# Reading a minibinder's interface with an AbiEii/AbiGii family protein

The starting design is a helical, 91-residue minibinder that lays its fourth helix across its target, a Lacticaseibacillus nucleotidyl transferase of the AbiEii/AbiGii toxin family. All structures and binding effects here are computed, not measured, and may be mistaken.

Target sequence: MVMAYNVETILAEKLESMVARKDLNTRLKDYYDLYLFDKVQIQNINSKTLKAALLATAKLRGTEGSLSSYTATIETLRTDTTLRSLWLKYQERNEYARGIEYAATCDAALDLVNAIGLP

Starting binder: HNGEAARALLRAKGREAFRRHLRRLMELLMSMFRDAAHRFFARAAREVYPGISENDINIIFIIIMAVDDPDDEEELERVYEAIKSIVRKYQ

The two are predicted to dock like this:
Amino acid sequence: MVMAYNVETILAEKLESMVARKDLNTRLKDYYDLYLFDKVQIQNINSKTLKAALLATAKLRGTEGSLSSYTATIETLRTDTTLRSLWLKYQERNEYARGIEYAATCDAALDLVNAIGLP
Amino acid sequence: HNGEAARALLRAKGREAFRRHLRRLMELLMSMFRDAAHRFFARAAREVYPGISENDINIIFIIIMAVDDPDDEEELERVYEAIKSIVRKYQ
């Protein structure tokens, strides 16, 4: 396996995992990581590179079919009350995540999707 | 907090030394409020590489925080090579 490992690849893997598994993805660290990427002001996350990494990740994992629904899927996750409750428990155990609303993690994922312009 | 784990990670030679320091640093950073962890790492990075850019500090910080399992050999290799690729610019 020959794939360059960079910030865009990390973002793509986390974003793909969130969307492909929908409400079955309870790895809340992925939600936190997407929030952190969006808020730590990395001004040169390259949107072309991120899009390419996402397409490659989806191809490798066989989830290309979900690419057209990323925005809709994240919007649905944003209002999921079970995931919100799991996020609150995650924050109780993990001080680095305290003070961040669940919806804000989903909004950060939407920011990243919008930056890359998926169809 | 003393920045020894962060400096040791940035200076590490070889993957096994890097793994030890990565584990220590992840535990330390994840025990802090987010903004404090970032400032702490940035200070240590500038002590090792005074000319390091803020963008490269931020990228390395994000890579460290995003690590799922430092004992996963494939992830460790990717993290190690990614961080070394960045810091090579300052050596």
């Amino acid at each position: 396996m020959v794939m360059a490992y960079n910030v865009e690849t990390i973002l793509a893997e986390k974003l793909e995992s969130m969307v492909a598994r929908k409400d079955l993805n309870t790895r809340l660290k992925d939600y936190y990581d997407l929030y952190l990427f969006d808020k730590v002001q990395i001004q040169n996350i390259n949107s072309k590179t991120l899009k390419a990494a996402l397409l490659a990740t989806a191809k490798l994992r066989g989830t290309e079919g979900s690419l057209s629904s990323y925005t809709a899927t994240i919007e649905t996750l944003r209002t999921d009350t079970t995931l919100r409750s799991l996020w609150l428990k995650y924050q109780e155990r993990n001080e680095y995540a305290r003070g961040i609303e669940y919806a804000a993690t989903c909004d950060a994922a939407l920011d990243l999707v919008n930056a890359i312009g998926l169809p | 907090h003393n920045g020894e784990a962060a400096r040791a990670l940035l200076r590490a030679k070889g993957r096994e030394a890097f793994r030890r320091h990565l584990r220590r640093l992840m535990e330390l950073l994840m025990s802090m409020f987010r903004d404090a962890a970032h400032r702490f790492f940035a200070r240590a990075a500038r002590e090792v590489y005074p000319g390091i850019s803020e963008n490269d500090i931020n990228i390395i910080f994000i890579i460290i925080m995003a690590v799922d399992d430092p004992d996963d050999e494939e992830e460790l290799e990717r993290v190690y090579e990614a961080i070394k690729s960045i810091v090579r610019k300052y050596q």

On that helix, binder Ile59, Ile62, Ile63, Met65 and Ala66 cover a hydrophobic patch formed by target Val7, Ile10, Leu36, Phe37, Val40 and Ile42. Around it, binder Asn55 hydrogen-bonds to target Asn44, binder Asp68 pairs with target Lys14 and Arg27, and binder Arg78 pairs with target Glu13.

Edits always name binder residues. Each design is built from, and compared with, the best so far, called the reference.

## The flanks of the hydrophobic patch

Is p.Met65Tyr/p.Arg78Leu positive, negative or null for affinity? Strongly negative, the prediction says. In the reference, Met65 rests on target Leu36, and Arg78 lies against target Tyr5 while making its salt bridge. The variant has no reliable pose, so added bulk and lost charge both remain suspects.

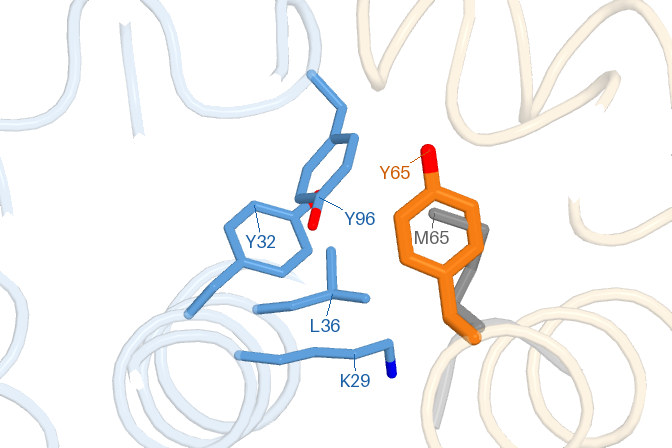
Position 65 in p.Met65Tyr, with the old side chain gray, the new one orange, and target Lys29, Tyr32, Leu36 and Tyr96 blue. Throughout, dashed lines are the polar contacts of just the one model drawn; a bond that most other predictions lack is treated as absent in the text.

If p.Phe33Ile/p.Asn55Met/p.Glu74Asn goes into the binder, is the complex more or less stable? Less stable, as modelled. Met55 still meets target Asn44 but lacks the amide that hydrogen-bonded to it, a plausible cost. Binder Arg34 also leaves target Ile100, while Ile33 and Asn74 make no lasting contact.

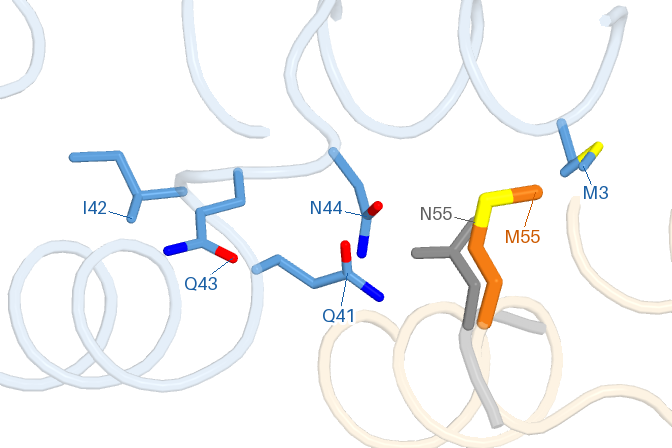
The p.Asn55Met edit beside target Gln41, Ile42, Gln43 and Asn44.

Does p.Phe33Tyr/p.Asn55His/p.Arg78Gln weaken or strengthen binding? It is predicted to weaken it. Tyr33 gains contact with target Glu95, but the hydrogen bond to target Asn44 and the salt bridge to target Glu13 disappear. Extra packing apparently fails to make up the difference.

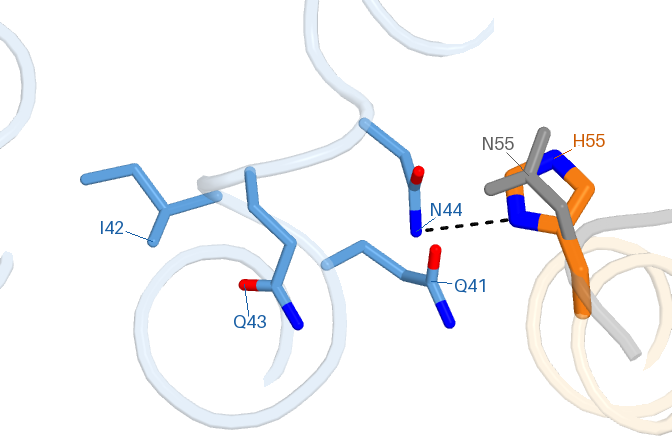
The p.Asn55His edit beside target Gln41, Ile42, Gln43 and Asn44.

## The end of helix 4 and its loop

Is the p.Met30Gln/p.Ala66Phe variant worth pursuing? Yes, it is expected to bind better, and it becomes the reference. Gln30 keeps methionine's contact with target Tyr96. Where Ala66 met target Phe37, Phe66 reaches target Ile10, Leu11, Lys14 and Asp33, and adds a backbone hydrogen bond to target Lys29. The ring probably fills a pocket that alanine leaves open, though neither edit is tested alone.

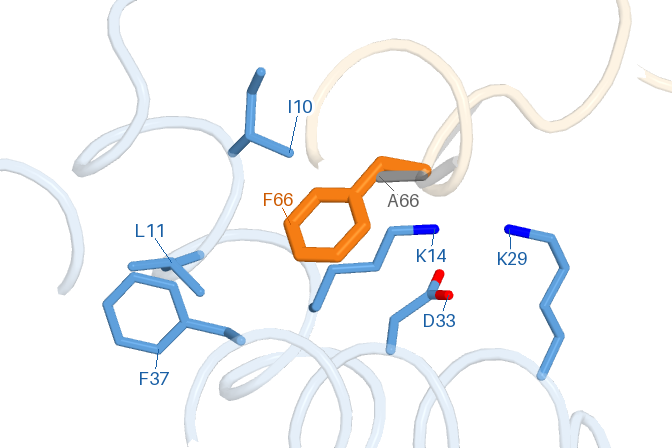
The p.Ala66Phe edit among target Ile10, Leu11, Lys14, Asp33 and Phe37.

What is the verdict on p.Phe33Asn/p.Phe66Tyr? Highly detrimental to predicted binding. The edits remove a ring that lay against target Arg98 and add a hydroxyl to the ring in the pocket. Burying a hydroxyl can be costly, but there is no dependable pose to inspect.

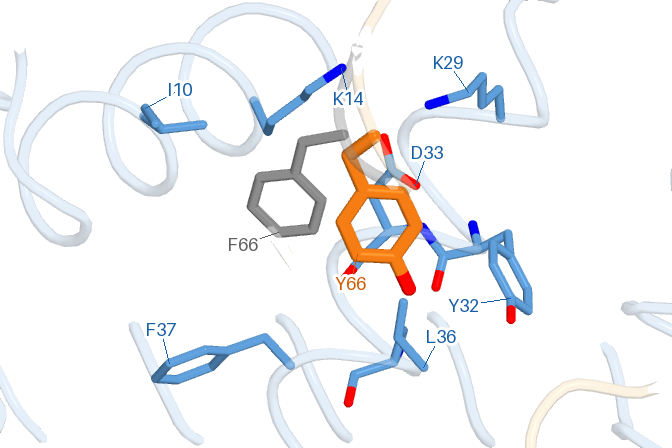
The p.Phe66Tyr edit, laid onto the reference pose, with target Ile10, Lys14, Asp33 and Phe37.

Will the target be bound less tightly after p.Ser31Gly/p.Asp68Phe? Yes, less tightly, by the computation. Phe68 trades salt bridges with target Lys14, Arg27 and Lys29 for packing against that arginine alone, and binder Gln30 shifts from target Tyr96 to Arg93 and Asn94. A hydrophobic ring may suit this charged spot poorly, and glycine may loosen helix 2.

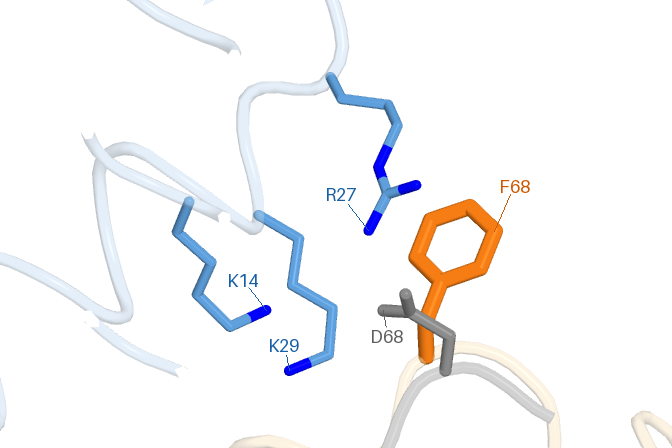
The p.Asp68Phe edit with target Lys14, Arg27 and Lys29.

How would you rate p.Arg34Glu/p.Phe66Tyr for affinity: positive, negative or null? Very negative, on the prediction. Arg34 only grazed the target, near its Tyr32 and Tyr96. No trustworthy pose emerges to separate the charge reversal from the added hydroxyl.

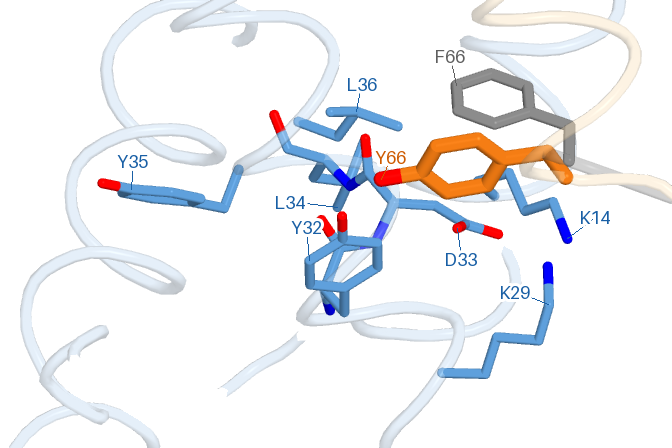
The p.Phe66Tyr edit, laid onto the reference pose, with target Lys14, Lys29, Tyr32 and Asp33.

With p.Ile59Leu/p.Phe66Met/p.Arg78Ser, would the complex be more or less stable? About equally stable in the model, so the reference stays. Met66 touches the same pocket residues as phenylalanine, and Leu59 keeps target Ile42 while adding target Val7. Ser78 gives up target Tyr5 and Glu13, suggesting that arginine's contacts can be spared or offset.

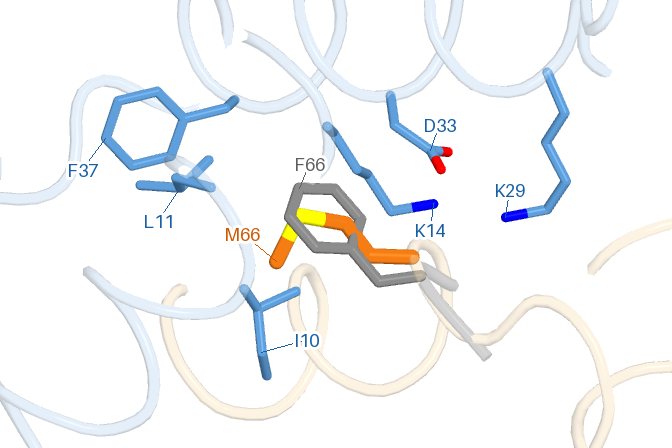
The p.Phe66Met edit among target Ile10, Leu11, Lys14 and Asp33.

Is binding weakened or strengthened by p.Ser31Thr/p.Ile59Val/p.Phe66Tyr? Greatly weakened, as computed. Valine shortens a side chain that met target Ile42, and both valine and threonine are mediocre helix formers. The pose is too uncertain to explain the drop, but Tyr66 is a recurring suspect.

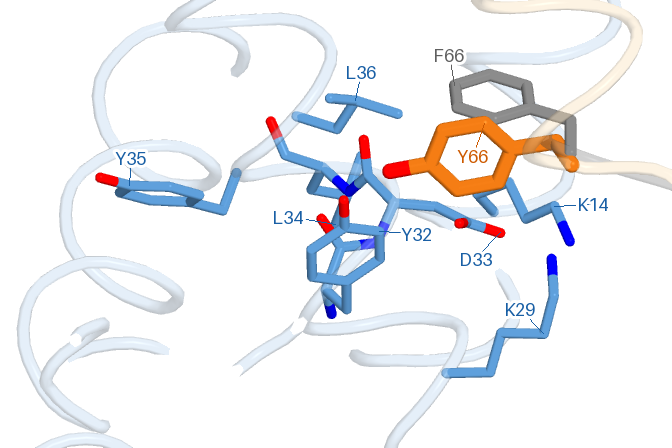
The p.Phe66Tyr edit, laid onto the reference pose, near target Lys29, Tyr32, Asp33 and Leu36.

Is p.Phe66Glu/p.Val67Ile worth taking further? No, it is predicted to bind far worse. No convincing pose forms. Val67 only brushed target Lys29, so the likelier problem is replacing the ring with a carboxylate beside target Ile10, Leu11 and the like-charged Asp33.

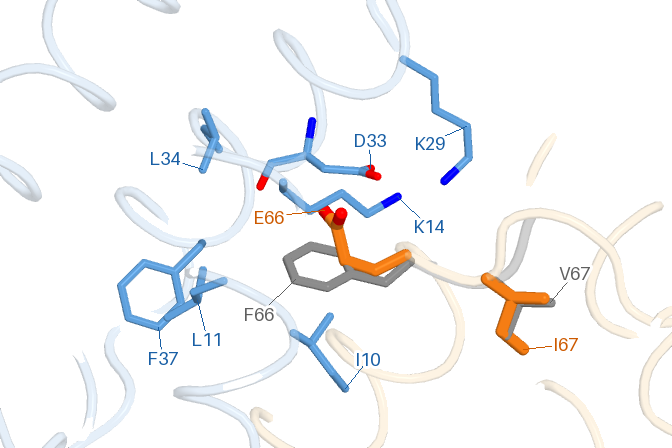
The p.Phe66Glu/p.Val67Ile edits, laid onto the reference pose, with target Ile10, Leu11, Lys29 and Asp33.

## Along helix 4

And the verdict on p.Arg34Ala/p.Ile62Leu/p.Asp68Asn? Beneficial for modelled binding, and all three edits enter the reference. Leu62 adds target Phe37 to isoleucine's contacts with target Leu36, Val40 and Ile42, while Ala34 stays peripheral. Asn68 loses the salt bridges but remains polar and carries no negative charge near target Asp30. Better packing and less repulsion could both contribute.

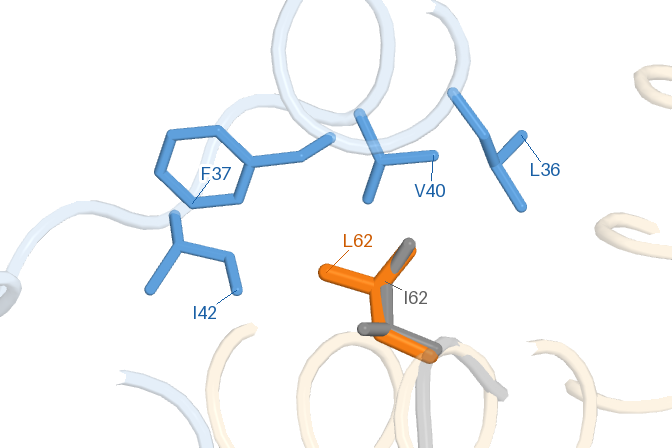
The p.Ile62Leu edit against target Leu36, Phe37, Val40 and Ile42.

Is the target held less tightly after p.Asn55Asp/p.Phe66Leu? Yes, much less tightly, in the prediction. Asp55 loses the hydrogen bond to the backbone of target Gln43, perhaps because it lacks asparagine's donor group. Leu66 still occupies the pocket, but binder Asn58, Ile59 and Leu62 lose target Val40, Ile42 and Leu36, respectively, suggesting a shifted helix.

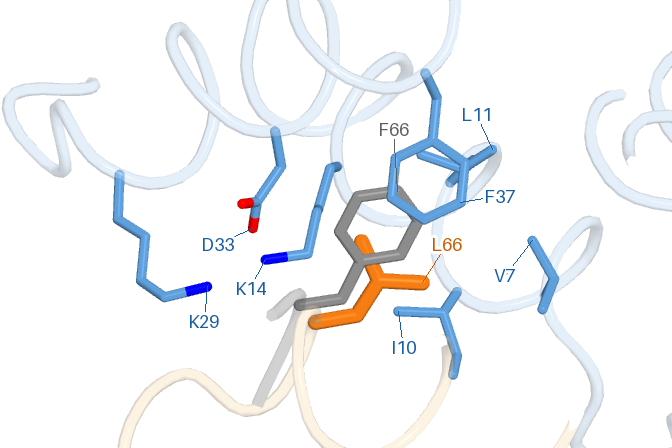
The p.Phe66Leu edit among target Val7, Ile10, Lys14, Asp33 and Phe37.

Would you call p.Phe66Tyr/p.Val79Tyr positive, negative or null for affinity? Sharply negative, as computed. Tyr66 stays in the pocket and hydrogen-bonds to the backbone of target Asp33, while Tyr79 gains packing against target Tyr5 and Ile10. These contacts do not explain the loss, though stripping water from the hydroxyl might.

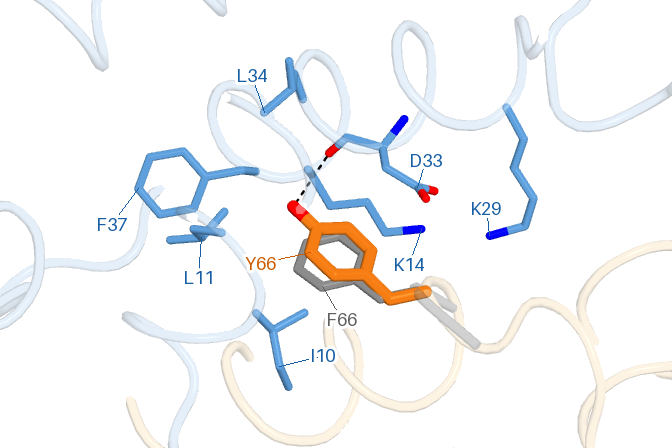
The p.Phe66Tyr edit among target Ile10, Leu11, Lys14, Lys29 and Asp33.

## The target's N-terminal region and the outer rim

If p.Ile63Leu/p.Glu81Arg goes in, is the complex more or less stable? More stable, as modelled, making this the reference. Arg81 reaches target Tyr5, whereas glutamate had no steady partner, and arginine often sits well against aromatic rings. Leu63 lightly touches target Asn6 and Val7 as well as Ile10. Either edit could be responsible.

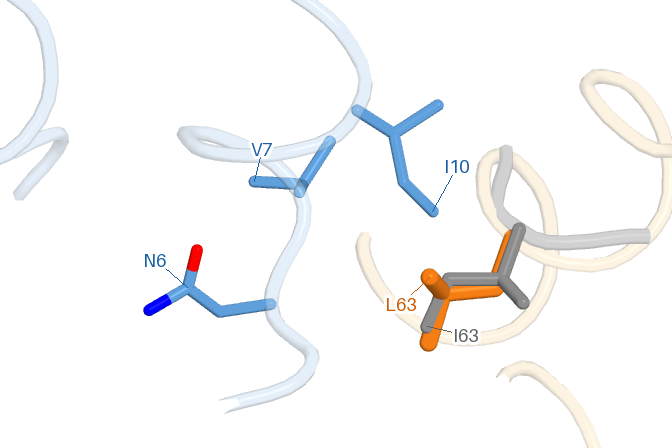
The p.Ile63Leu edit beside target Asn6, Val7 and Ile10.

Does p.Phe33Gly/p.Glu75Arg weaken or strengthen binding? It is expected to weaken it severely. Phe33 only skimmed target Glu95 and Arg98, Glu75 had no lasting contact, and the variant finds no reliable pose. Contacts offer no explanation, although arginine might be repelled by target Lys14.

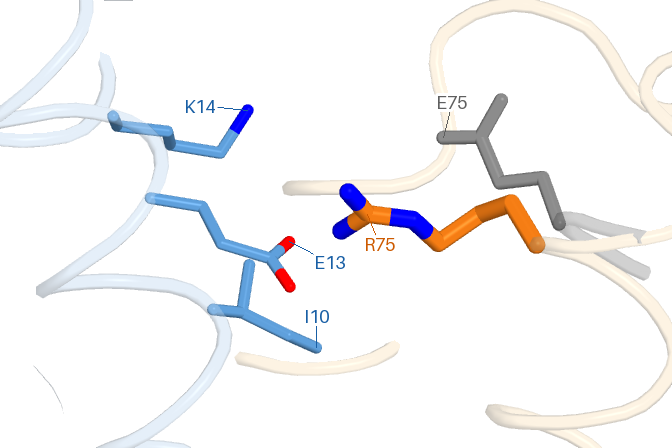
The p.Glu75Arg edit, laid onto the reference pose, with target Ile10, Glu13 and Lys14.

Does p.Phe33Gly/p.Lys84Gln merit pursuing for binding? Yes, it is predicted to bind better, and both edits are kept. Neither new residue steadily touches the target, so contacts leave the gain unexplained. Since Gly33 is tolerated here, the previous loss more likely involves Arg75.

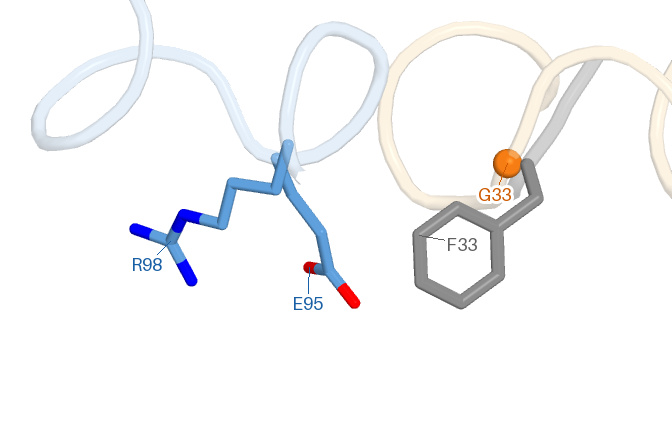
The p.Phe33Gly edit near target Glu95 and Arg98.

## The whole interface

This last design is the best overall and is predicted to bind far better than the start, with a confidently modelled interface. It carries p.Met30Gln/p.Phe33Gly/p.Arg34Ala/p.Ile62Leu/p.Ile63Leu/p.Ala66Phe/p.Asp68Asn/p.Glu81Arg/p.Lys84Gln.

Final binder: HNGEAARALLRAKGREAFRRHLRRLMELLQSMGADAAHRFFARAAREVYPGISENDINIIFLLIMFVNDPDDEEELERVYRAIQSIVRKYQ

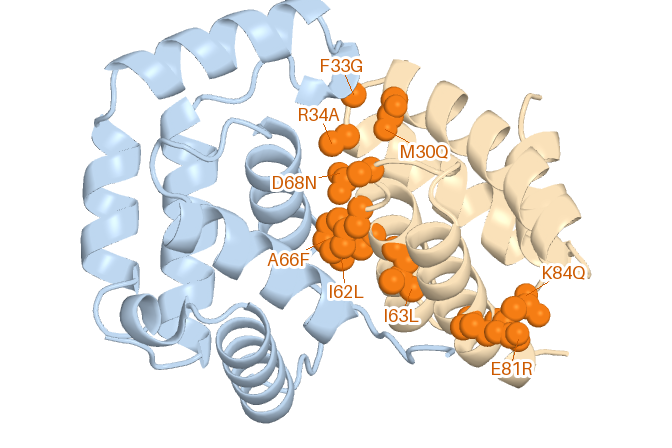
The final complex, with the target pale blue, the binder pale orange and side chains that differ from the start as orange spheres.

The predictions favor a hydrophobic face on binder helix 4, with Ile59, Phe61, Leu62, Leu63 and Met65 covering the patch around target Val7, Leu36, Val40 and Ile42. Binder position 66 suits a large nonpolar side chain, phenylalanine or possibly methionine, while the backbone at 65 to 67 hydrogen-bonds to target Lys14 and Lys29.

At the binder's edges, they favor asparagine at 55, a small polar residue at 68 and perhaps arginine at 81. Binder Gln30 rests on target Tyr96, and binder Arg78 retains its salt bridge but may be replaceable.

They disfavor tyrosine at binder position 66 most consistently. Because edits always come in groups, the other cautions are more tentative: avoid glutamate or leucine at 66, replacing Asn55, aromatic rings at 65 or 68, and arginine at 75.